The target was the iron-sulfur cluster assembly protein CyaY from Azotobacter vinelandii.

Target sequence: MSLTEARFHELIDDLQQNVEDVFEDSDLDVDLENSAGVLSVRFENGSQLILSRQEPLRQLWLAARSGGFHFDYDEAGGRWICDASGDSLGELLARVTLEQIGEELEFPEL

Starting antibody Fv, with heavy (HC) and light (LC) chains each numbered sequentially: VH: QVTLVESGGGVVQPGRSLRLSCAFSGFSLSTEGVGVGWIRQAPGKGLEWVAHIYWEDDKYYNPALKSRFTISRDNSKNTLYLQMNSLRAEDTAVYFCARIYWGNDFLFDYWGQGTTVTVSS VL: DIQMTQSPSFLSASVGDRVSITCKASQDIKRYVAWYQQKPGKAPKLLIYYASYLQSGVPDRFSGSGSGTDFTLTISSLQPEDFATYYCQQYYSYPWTFGQGTKLEIK

This is the structural model for those sequences.
């Protein structure tokens, strides 16, 4: 069954908070901005991650140096799954962070 | 208010080189989630992706053209370039410059009017 | 490379008609298709991205649908300014490729 609008936004709010917490708990000097439901993570080297919500399809979108990634929420697994690759959001965030700034971070089940 | 204006097209002989320019305004390549690229259209034909460059200088090329074409930029002049070497008759086309934006899934949302390249002897 | 095949290549219709243009990918591209409109002597204009998202400023008589390999652009009530050539584009994998185009003409 598809997510309700309220459930979708609750899930996105939770994942954005988890992502903010990972970066805030790290030793990294990052600029975090959450505005109008869009989370921006700006790294010291000038590169960026953008996490936005796409309500009509109930998706999370990640814009990274390597491109755009689209995630559906898997209710059974409790995490966001990339429609193209099958990677979880946590796996993809770890990968793109390593690619962009050379740092290995762990993300919770996202 | 986003605009892109191509220049540098013309008639050239096969084997010669040509550099196209695209001057743009209403955005900057220093803005996150933005890119610019080149698309071409041969006379009476469809569209062909040539290359694009993202904000962080990441470059992607059509493999058929990568050996001869180089995309570059000058952020201080808000200008995108396409260096075309060893030109062939099949490179004859209108070359469009277009903006890429994260908000519409990194697709070409604003286009210039194009500059015409004709390669003939 | 992923080949995009549009159908029909040519379509004649009257103002007020509902028209549909299809695009078939040579492999599963999920929802990674965009639609562009191009009028003679002009640059293309983005209409639809990610199969069904309407680009800002595009009239809501345009819609997109499909997933996997089969995609459709629909114009619900054709207007005089809609006579143009329409292109689909896949962006699932590099190189990005376009369909050959569908020319929509006034009947």
């Amino acid at each position: 069954m598809s997510l309700t609008e309220a459930r979708f936004h609750e899930l996105i709010d939770d994942l954005q908070q988890n992502v903010e917490d990972v970066f805030e708990d790290s030793d990294l000097d990052v600029d975090l901005e959450n505005s109008a439901g869009v989370l921006s993570v700006r790294f010291e080297n000038g590169s960026q991650l953008i996490l936005s919500r796409q309500e009509p399809l109930r998706q999370l979108w990640l814009a990274a140096r390597s491109g755009g990634f689209h995630f559906d929420y898997d209710e059974a697994g409790g995490r966001w799954i990339c429609d193209a690759s099958g990677d979880s959001l946590g796996e993809l965030l770890a990968r793109v962070t390593l690619e962009q700034i050379g740092e290995e971070l762990e993300f919770p089940e996202l | 208010q986003v605009t892109l204006v191509e220049s540098g097209g013309g008639v050239v002989q096969p084997g010669r080189s040509l550099r196209l320019s695209c001057a743009f305004s209403g955005f900057s390549l220093s803005t996150e989630g933005v890119g610019v690229g080149w698309i071409r259209q041969a006379p009476g034909k469809g569209l062909e992706w040539v290359a694009h460059i993202y904000w962080e200088d990441d470059k992607y090329y059509n493999p058929a053209l990568k050996s001869r074409f180089t995309i570059s930029r000058d952020n201080s002049k808000n200008t995108l370039y396409l260096q075309m070497n060893s030109l062939r008759a099949e490179d004859t086309a209108v070359y469009f410059c277009a903006r890429i934006y994260w908000g519409n899934d990194f697709l070409f949302d604003y286009w210039g009017q194009g500059t015409t390249v004709t390669v003939s002897s | 490379d992923i080949q995009m095949t549009q159908s029909p290549s040519f379509l004649s219709a009257s103002v007020g008609d509902r028209v549909s243009i299809t695009c078939k990918a040579s492999q599963d591209i999920k929802r990674y298709v965009a639609w562009y409109q191009q009028k003679p002597g002009k640059a293309p204009k983005l209409l639809i991205y990610y199969a069904s998202y309407l680009q800002s400023g595009v009239p809501d008589r345009f819609s997109g649908s499909g997933s996997g390999t089969d995609f459709t652009l629909t114009i619900s009530s054709l207007q005089p300014e809609d006579f143009a050539t329409y292109y689909c584009q896949q962006y699932y994998s590099y190189p990005w490729t376009f369909g050959q185009g569908t020319k929509l003409e006034i009947k």

All structures and binding effects described here were predicted by computation, and none was measured.

## Variant 1

HC p.Phe106His / LC p.Tyr50Thr replaced two aromatics in the starting design, the first reference. HC Phe106 in CDR-H3 had rested on target Ala63, Gly67 and Gly68. LC Tyr50 in CDR-L2 had touched target Leu57, Gln59, Trp61 and His70, hydrogen-bonding to Gln59 and Asp83.

The variant was predicted to bind far worse and could not be placed reliably on CyaY. Smaller, polar side chains probably could not substitute for the rings, though their separate effects were unresolved.

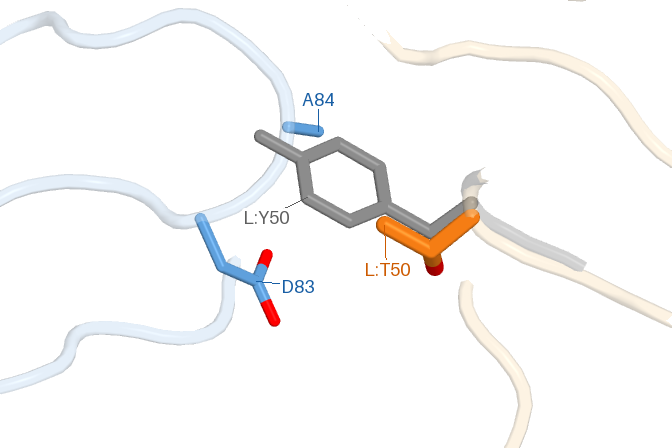
LC p.Tyr50Thr near target Asp83 and Ala84, with the old binder overlaid on the new pose (old side chain gray, new orange, target blue). Dashes in these pictures mark polar contacts in a single prediction; only those that persist from model to model count as bonds in the text.

## Variant 2

In HC p.Glu32Asp / p.Gly33Ala / p.Ala64Ser / p.Gly103Ser, only CDR-H1 Glu32 had engaged the target, forming a salt bridge with Arg42 and touching Gln48.

This combination was expected to be a stronger binder and became the reference. HC Asp32 merely grazed target Gln48, the other new residues made no lasting contact, and HC Glu56 stopped packing against target Arg65. The contacts did not explain the gain.

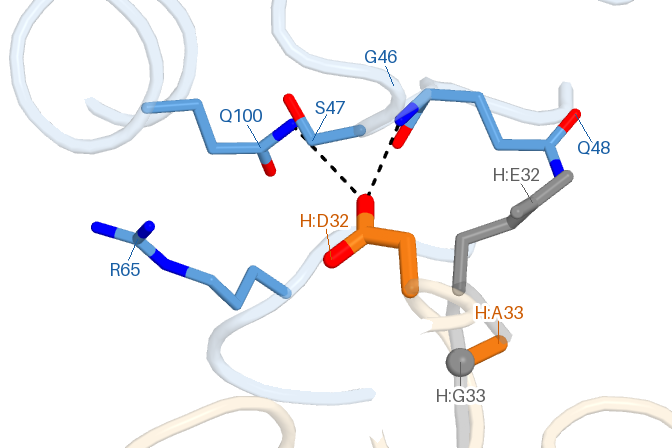
Overlay of HC p.Glu32Asp / p.Gly33Ala near target Ser47, Gln48 and Arg65.

## Variant 3

HC p.Phe106Leu / LC p.Tyr32Asn / LC p.Tyr50Gln removed three rings. HC Phe106 had covered the target's alanine and glycine patch, while both LC tyrosines had touched target His70 and hydrogen-bonded to Asp83.

A much weaker binder was expected, and no trustworthy pose emerged. The flexible amides could still offer hydrogen bonds, so the loss suggested that ring shape and reach mattered.

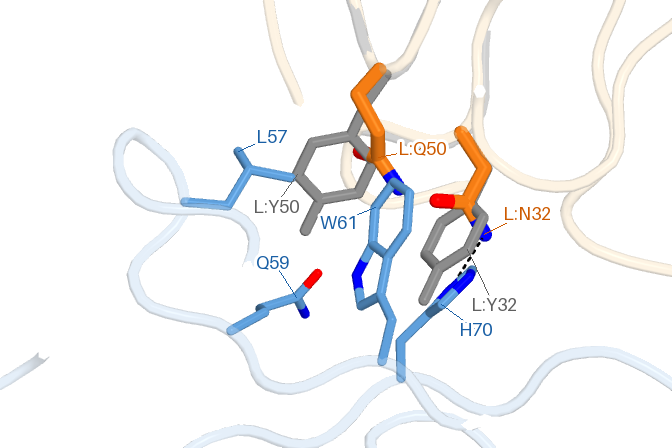
Overlay of LC p.Tyr32Asn / p.Tyr50Gln near target Leu57, Gln59, Trp61 and His70.

## Variant 4

The changes were HC p.Asp32Ser / p.Ser64Ala / p.Tyr101Thr. HC Asp32 had brushed target Gln48, whereas framework Ser64 and CDR-H3 Tyr101 had no regular target partner.

The variant was predicted to bind about as well as the reference, which stayed. HC Ser32 met target Ser47 and hydrogen-bonded to the Gln48 backbone, apparently without net benefit in this combination.

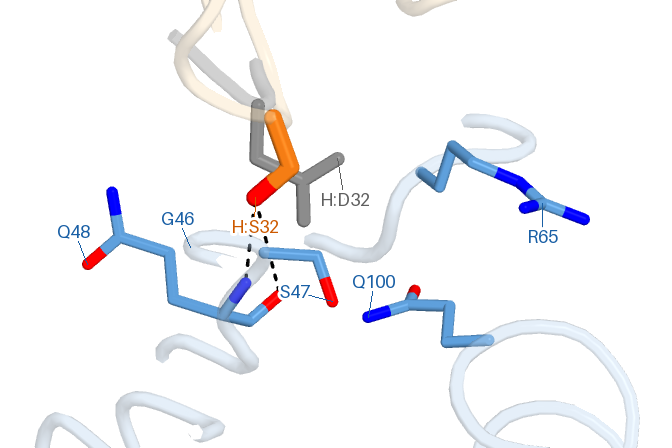
HC p.Asp32Ser beside target Ser47, Gln48 and Arg65.

## Variant 5

This variant carried HC p.Asp32Asn / HC p.Trp55Gln / LC p.Tyr50His / LC p.Tyr53Ile. HC Asp32 had skimmed target Gln48, and CDR-H2 Trp55 had covered target Gly46, Ser47 and Arg65. Both LC tyrosines had leaned on target Leu57 and Trp61.

It was predicted to bind worse. HC Asn32 reached target Ser47 and Arg65, and LC Ile53 kept the tyrosine's partners. However, HC Gln55 scarcely met target Arg65, and LC His50 lost target Leu57 and Asp83. Reduced coverage by these two smaller residues was a plausible cause.

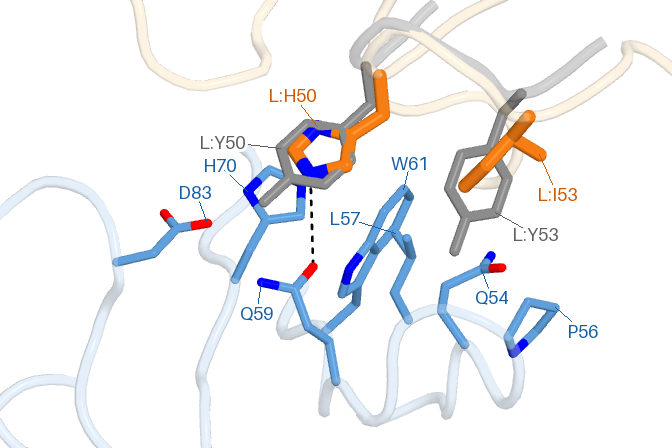
LC p.Tyr50His / p.Tyr53Ile among target Leu57, Gln59, Trp61, His70 and Asp83.

## Variant 6

HC p.Asp32Ser / HC p.Ser64Ala / HC p.Tyr101Thr / HC p.Ser103Met / LC p.Tyr94Thr extended variant 4 in CDR-H3 and CDR-L3. Of the old residues, only HC Asp32 had a contact, a faint one with target Gln48.

Predicted to bind better, this became the reference. HC Ser32 touched target Gln48 only lightly, and the others formed nothing persistent. Comparison with variant 4 pointed to HC Met103, LC Thr94 or both, perhaps acting through loop conformation.

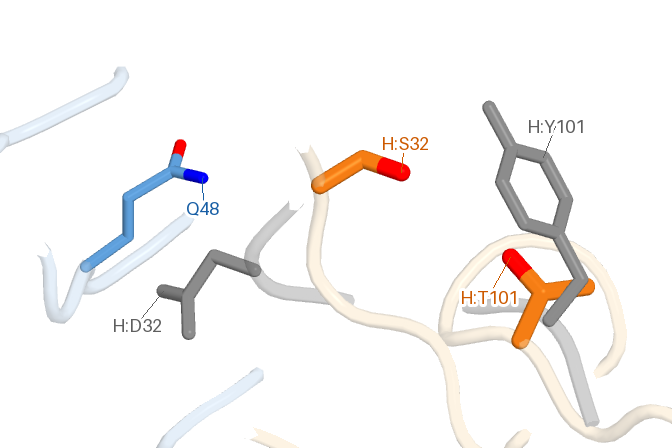
Overlay of HC p.Asp32Ser / p.Tyr101Thr with target Gln48.

## Variant 7

Next came HC p.Tyr54Phe / p.Trp55Ser / p.Asp105Phe. Both CDR-H2 aromatics had lain against target Arg65. CDR-H3 Asp105 had touched target Trp61 and hydrogen-bonded to His70.

The result was expected to be a far weaker binder, with no dependable pose. Losing the ring beside target Arg65, or forcing a bulky nonpolar group against target His70, could have been responsible.

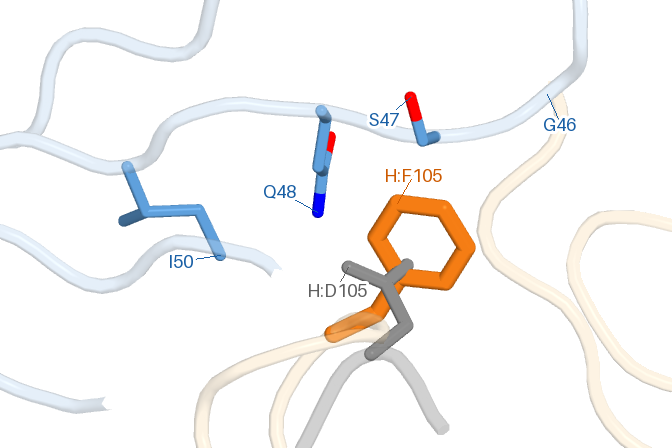
Overlay of HC p.Asp105Phe near target Gly46, Ser47, Gln48 and Ile50.

## Variant 8

HC p.Met103Gln / LC p.Ser93Tyr altered CDR-H3 and CDR-L3 residues that had not consistently touched CyaY.

The variant was predicted, with some doubt, to bind worse and was dropped. Neither replacement gained a stable contact, leaving the cause unclear.

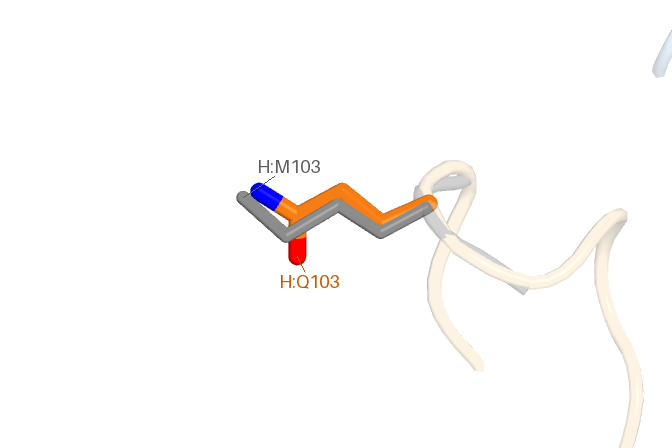
HC p.Met103Gln, with no target residue near enough to draw.

## Variant 9

HC p.Thr31Tyr / p.Tyr54Arg / p.Phe106Leu spanned the heavy-chain CDRs. HC Thr31 had grazed target Arg42 and Gln48, HC Tyr54 had met target Arg65, and HC Phe106 had covered target Ala63, Gly67 and Gly68.

A weaker binder was expected. HC Tyr31 packed more fully, but HC Arg54 made only glancing contacts, and HC Leu106 kept only target Gly67. Elsewhere, HC Trp102 shifted partners and HC Asp105 lost target Trp61. Positive charge beside target Arg65 may have hurt, as may branched leucine on a patch suited to a flat ring.

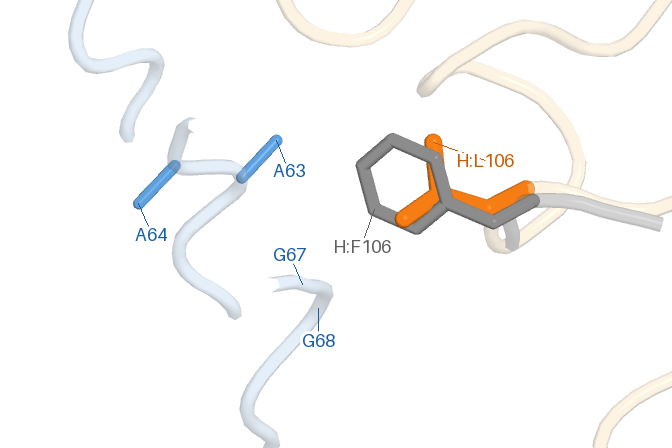
HC p.Phe106Leu beside target Ala63, Ala64, Gly67 and Gly68.

## Variant 10

Among the residues replaced in HC p.Thr31Asp / p.His52Leu / p.Thr101Tyr / p.Met103Ser, only CDR-H1 Thr31 had reached CyaY, lightly, at Arg42 and Gln48.

The variant was predicted to bind better and took over as the reference. HC Asp31 hydrogen-bonded to target Gln48, although HC Trp102 lost target Ala63. A carboxylate accepts hydrogen bonds from glutamine readily and may have helped, but the three changes without direct contacts could also have contributed.

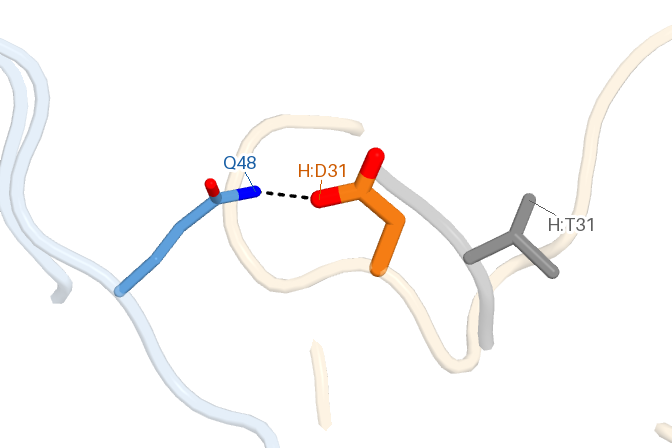
HC p.Thr31Asp beside target Gln48.

## Variant 11

HC p.Leu52His / HC p.Trp55Phe / LC p.Tyr53Phe combined a reversion at a noncontacting CDR-H2 position with two ring swaps. HC Trp55 had touched target Ser47 and Arg65, and LC Tyr53 had covered target Gln54, Pro56, Leu57 and Trp61.

It was tentatively expected to be a weaker binder, so the reference stood. HC Phe55 kept its predecessor's partners and added target Gly46, while LC Phe53 lost target Pro56. That loss or the removal of HC Leu52 may have outweighed the packing gained elsewhere.

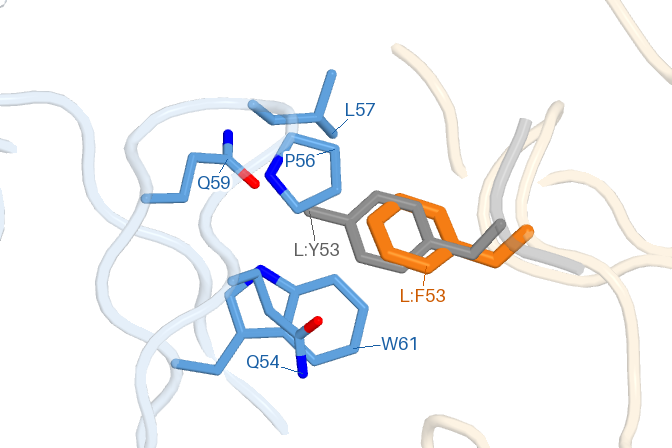
LC p.Tyr53Phe beside target Gln54, Pro56, Leu57 and Trp61.

## Variant 12

In HC p.Asp31Thr / p.Leu52His / p.Ser103Gln, the only direct contact at stake was the hydrogen bond between HC Asp31 and target Gln48.

This variant was predicted to bind worse. None of the new residues steadily engaged CyaY. The missing bond offered one explanation, though restoring HC His52 again accompanied a setback.

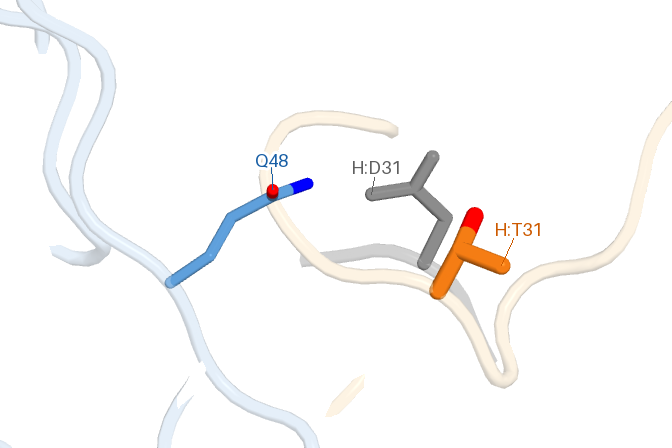
HC p.Asp31Thr beside target Gln48.

## Variant 13

HC p.Trp55Phe / p.Ser103Gln paired changes from variants 11 and 12. HC Trp55 had rested against target Ser47 and Arg65, while HC Ser103 lacked a steady target partner.

The pair was expected to give a stronger binder and was carried forward. HC Phe55 preserved both contacts and HC Gln103 added none, so the gain had no obvious structural cause. The earlier setbacks involving these changes may have reflected their companions.

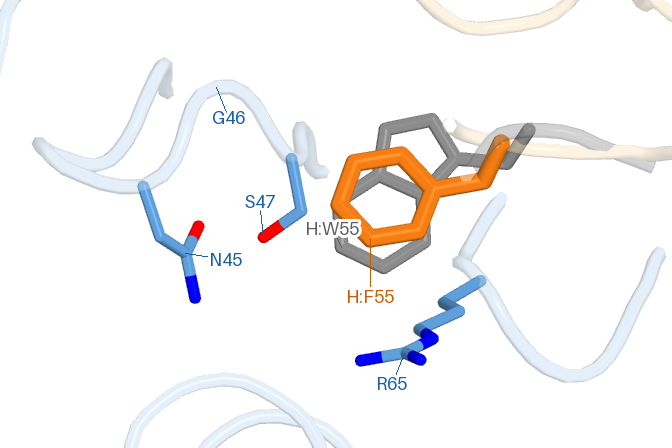
HC p.Trp55Phe beside target Asn45, Gly46, Ser47 and Arg65.

## Variant 14

HC p.Phe55Glu / LC p.Lys30Trp replaced the ring against target Ser47 and Arg65 and a CDR-L1 lysine that had touched target Ala84.

The variant was predicted to bind far worse. HC Glu55 nevertheless formed a salt bridge with target Arg65, and LC Trp30 hydrogen-bonded to the target Asp83 backbone. Meanwhile, LC Arg31 lost target Leu57, and LC Tyr32 stopped packing against target Asp83 and Ala84. The bulky tryptophan may have disturbed its neighbors, and the salt bridge may have been a poor trade for aromatic packing.

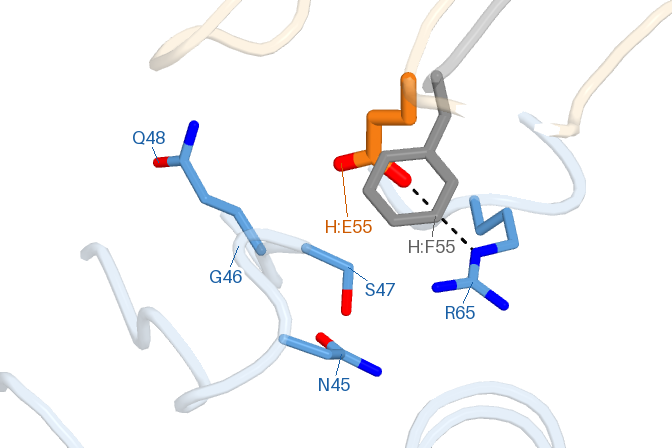
HC p.Phe55Glu beside target Ser47, Gln48 and Arg65.

## Final design

Variant 13 was the best overall and was predicted to bind far better than the start. Its net changes were HC p.Thr31Asp / p.Glu32Ser / p.Gly33Ala / p.His52Leu / p.Trp55Phe / p.Gly103Gln and LC p.Tyr94Thr.

Final sequence: VH: QVTLVESGGGVVQPGRSLRLSCAFSGFSLSDSAVGVGWIRQAPGKGLEWVALIYFEDDKYYNPALKSRFTISRDNSKNTLYLQMNSLRAEDTAVYFCARIYWQNDFLFDYWGQGTTVTVSS VL: DIQMTQSPSFLSASVGDRVSITCKASQDIKRYVAWYQQKPGKAPKLLIYYASYLQSGVPDRFSGSGSGTDFTLTISSLQPEDFATYYCQQYYSTPWTFGQGTKLEIK

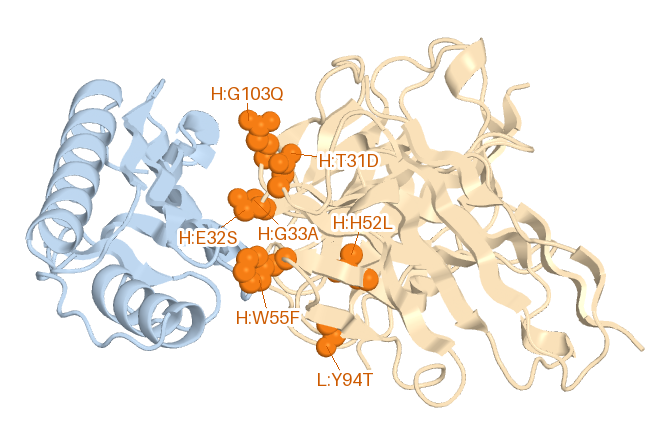
The final complex, with CyaY pale blue, the Fv pale orange and side chains differing from the start as orange spheres.

## What CyaY wanted from a binder

The predictions favored a largely aromatic interface. LC Tyr49, Tyr50 and Tyr53 surrounded target Trp61, LC Tyr32 and Tyr50 hydrogen-bonded to target Asp83, HC Trp102 met target Ile50, and HC Phe106 covered the target's alanine and glycine patch. Near target Arg65, the favored arrangement was rings at HC 54 and 55 with a salt bridge from HC Asp58. Short acidic side chains appeared to suit HC 105, facing target His70, and possibly HC 31, near target Gln48.

The predictions disfavored combinations that put smaller or nonaromatic residues at LC 32, LC 50 or HC 106, stripped the rings from HC 54 or 55, or added bulk at HC 105 or LC 30. Since changes always came in groups, these preferences remained inferences. Predicted gains came from keeping the aromatic core and adjusting its surroundings, often at residues with no direct target contact.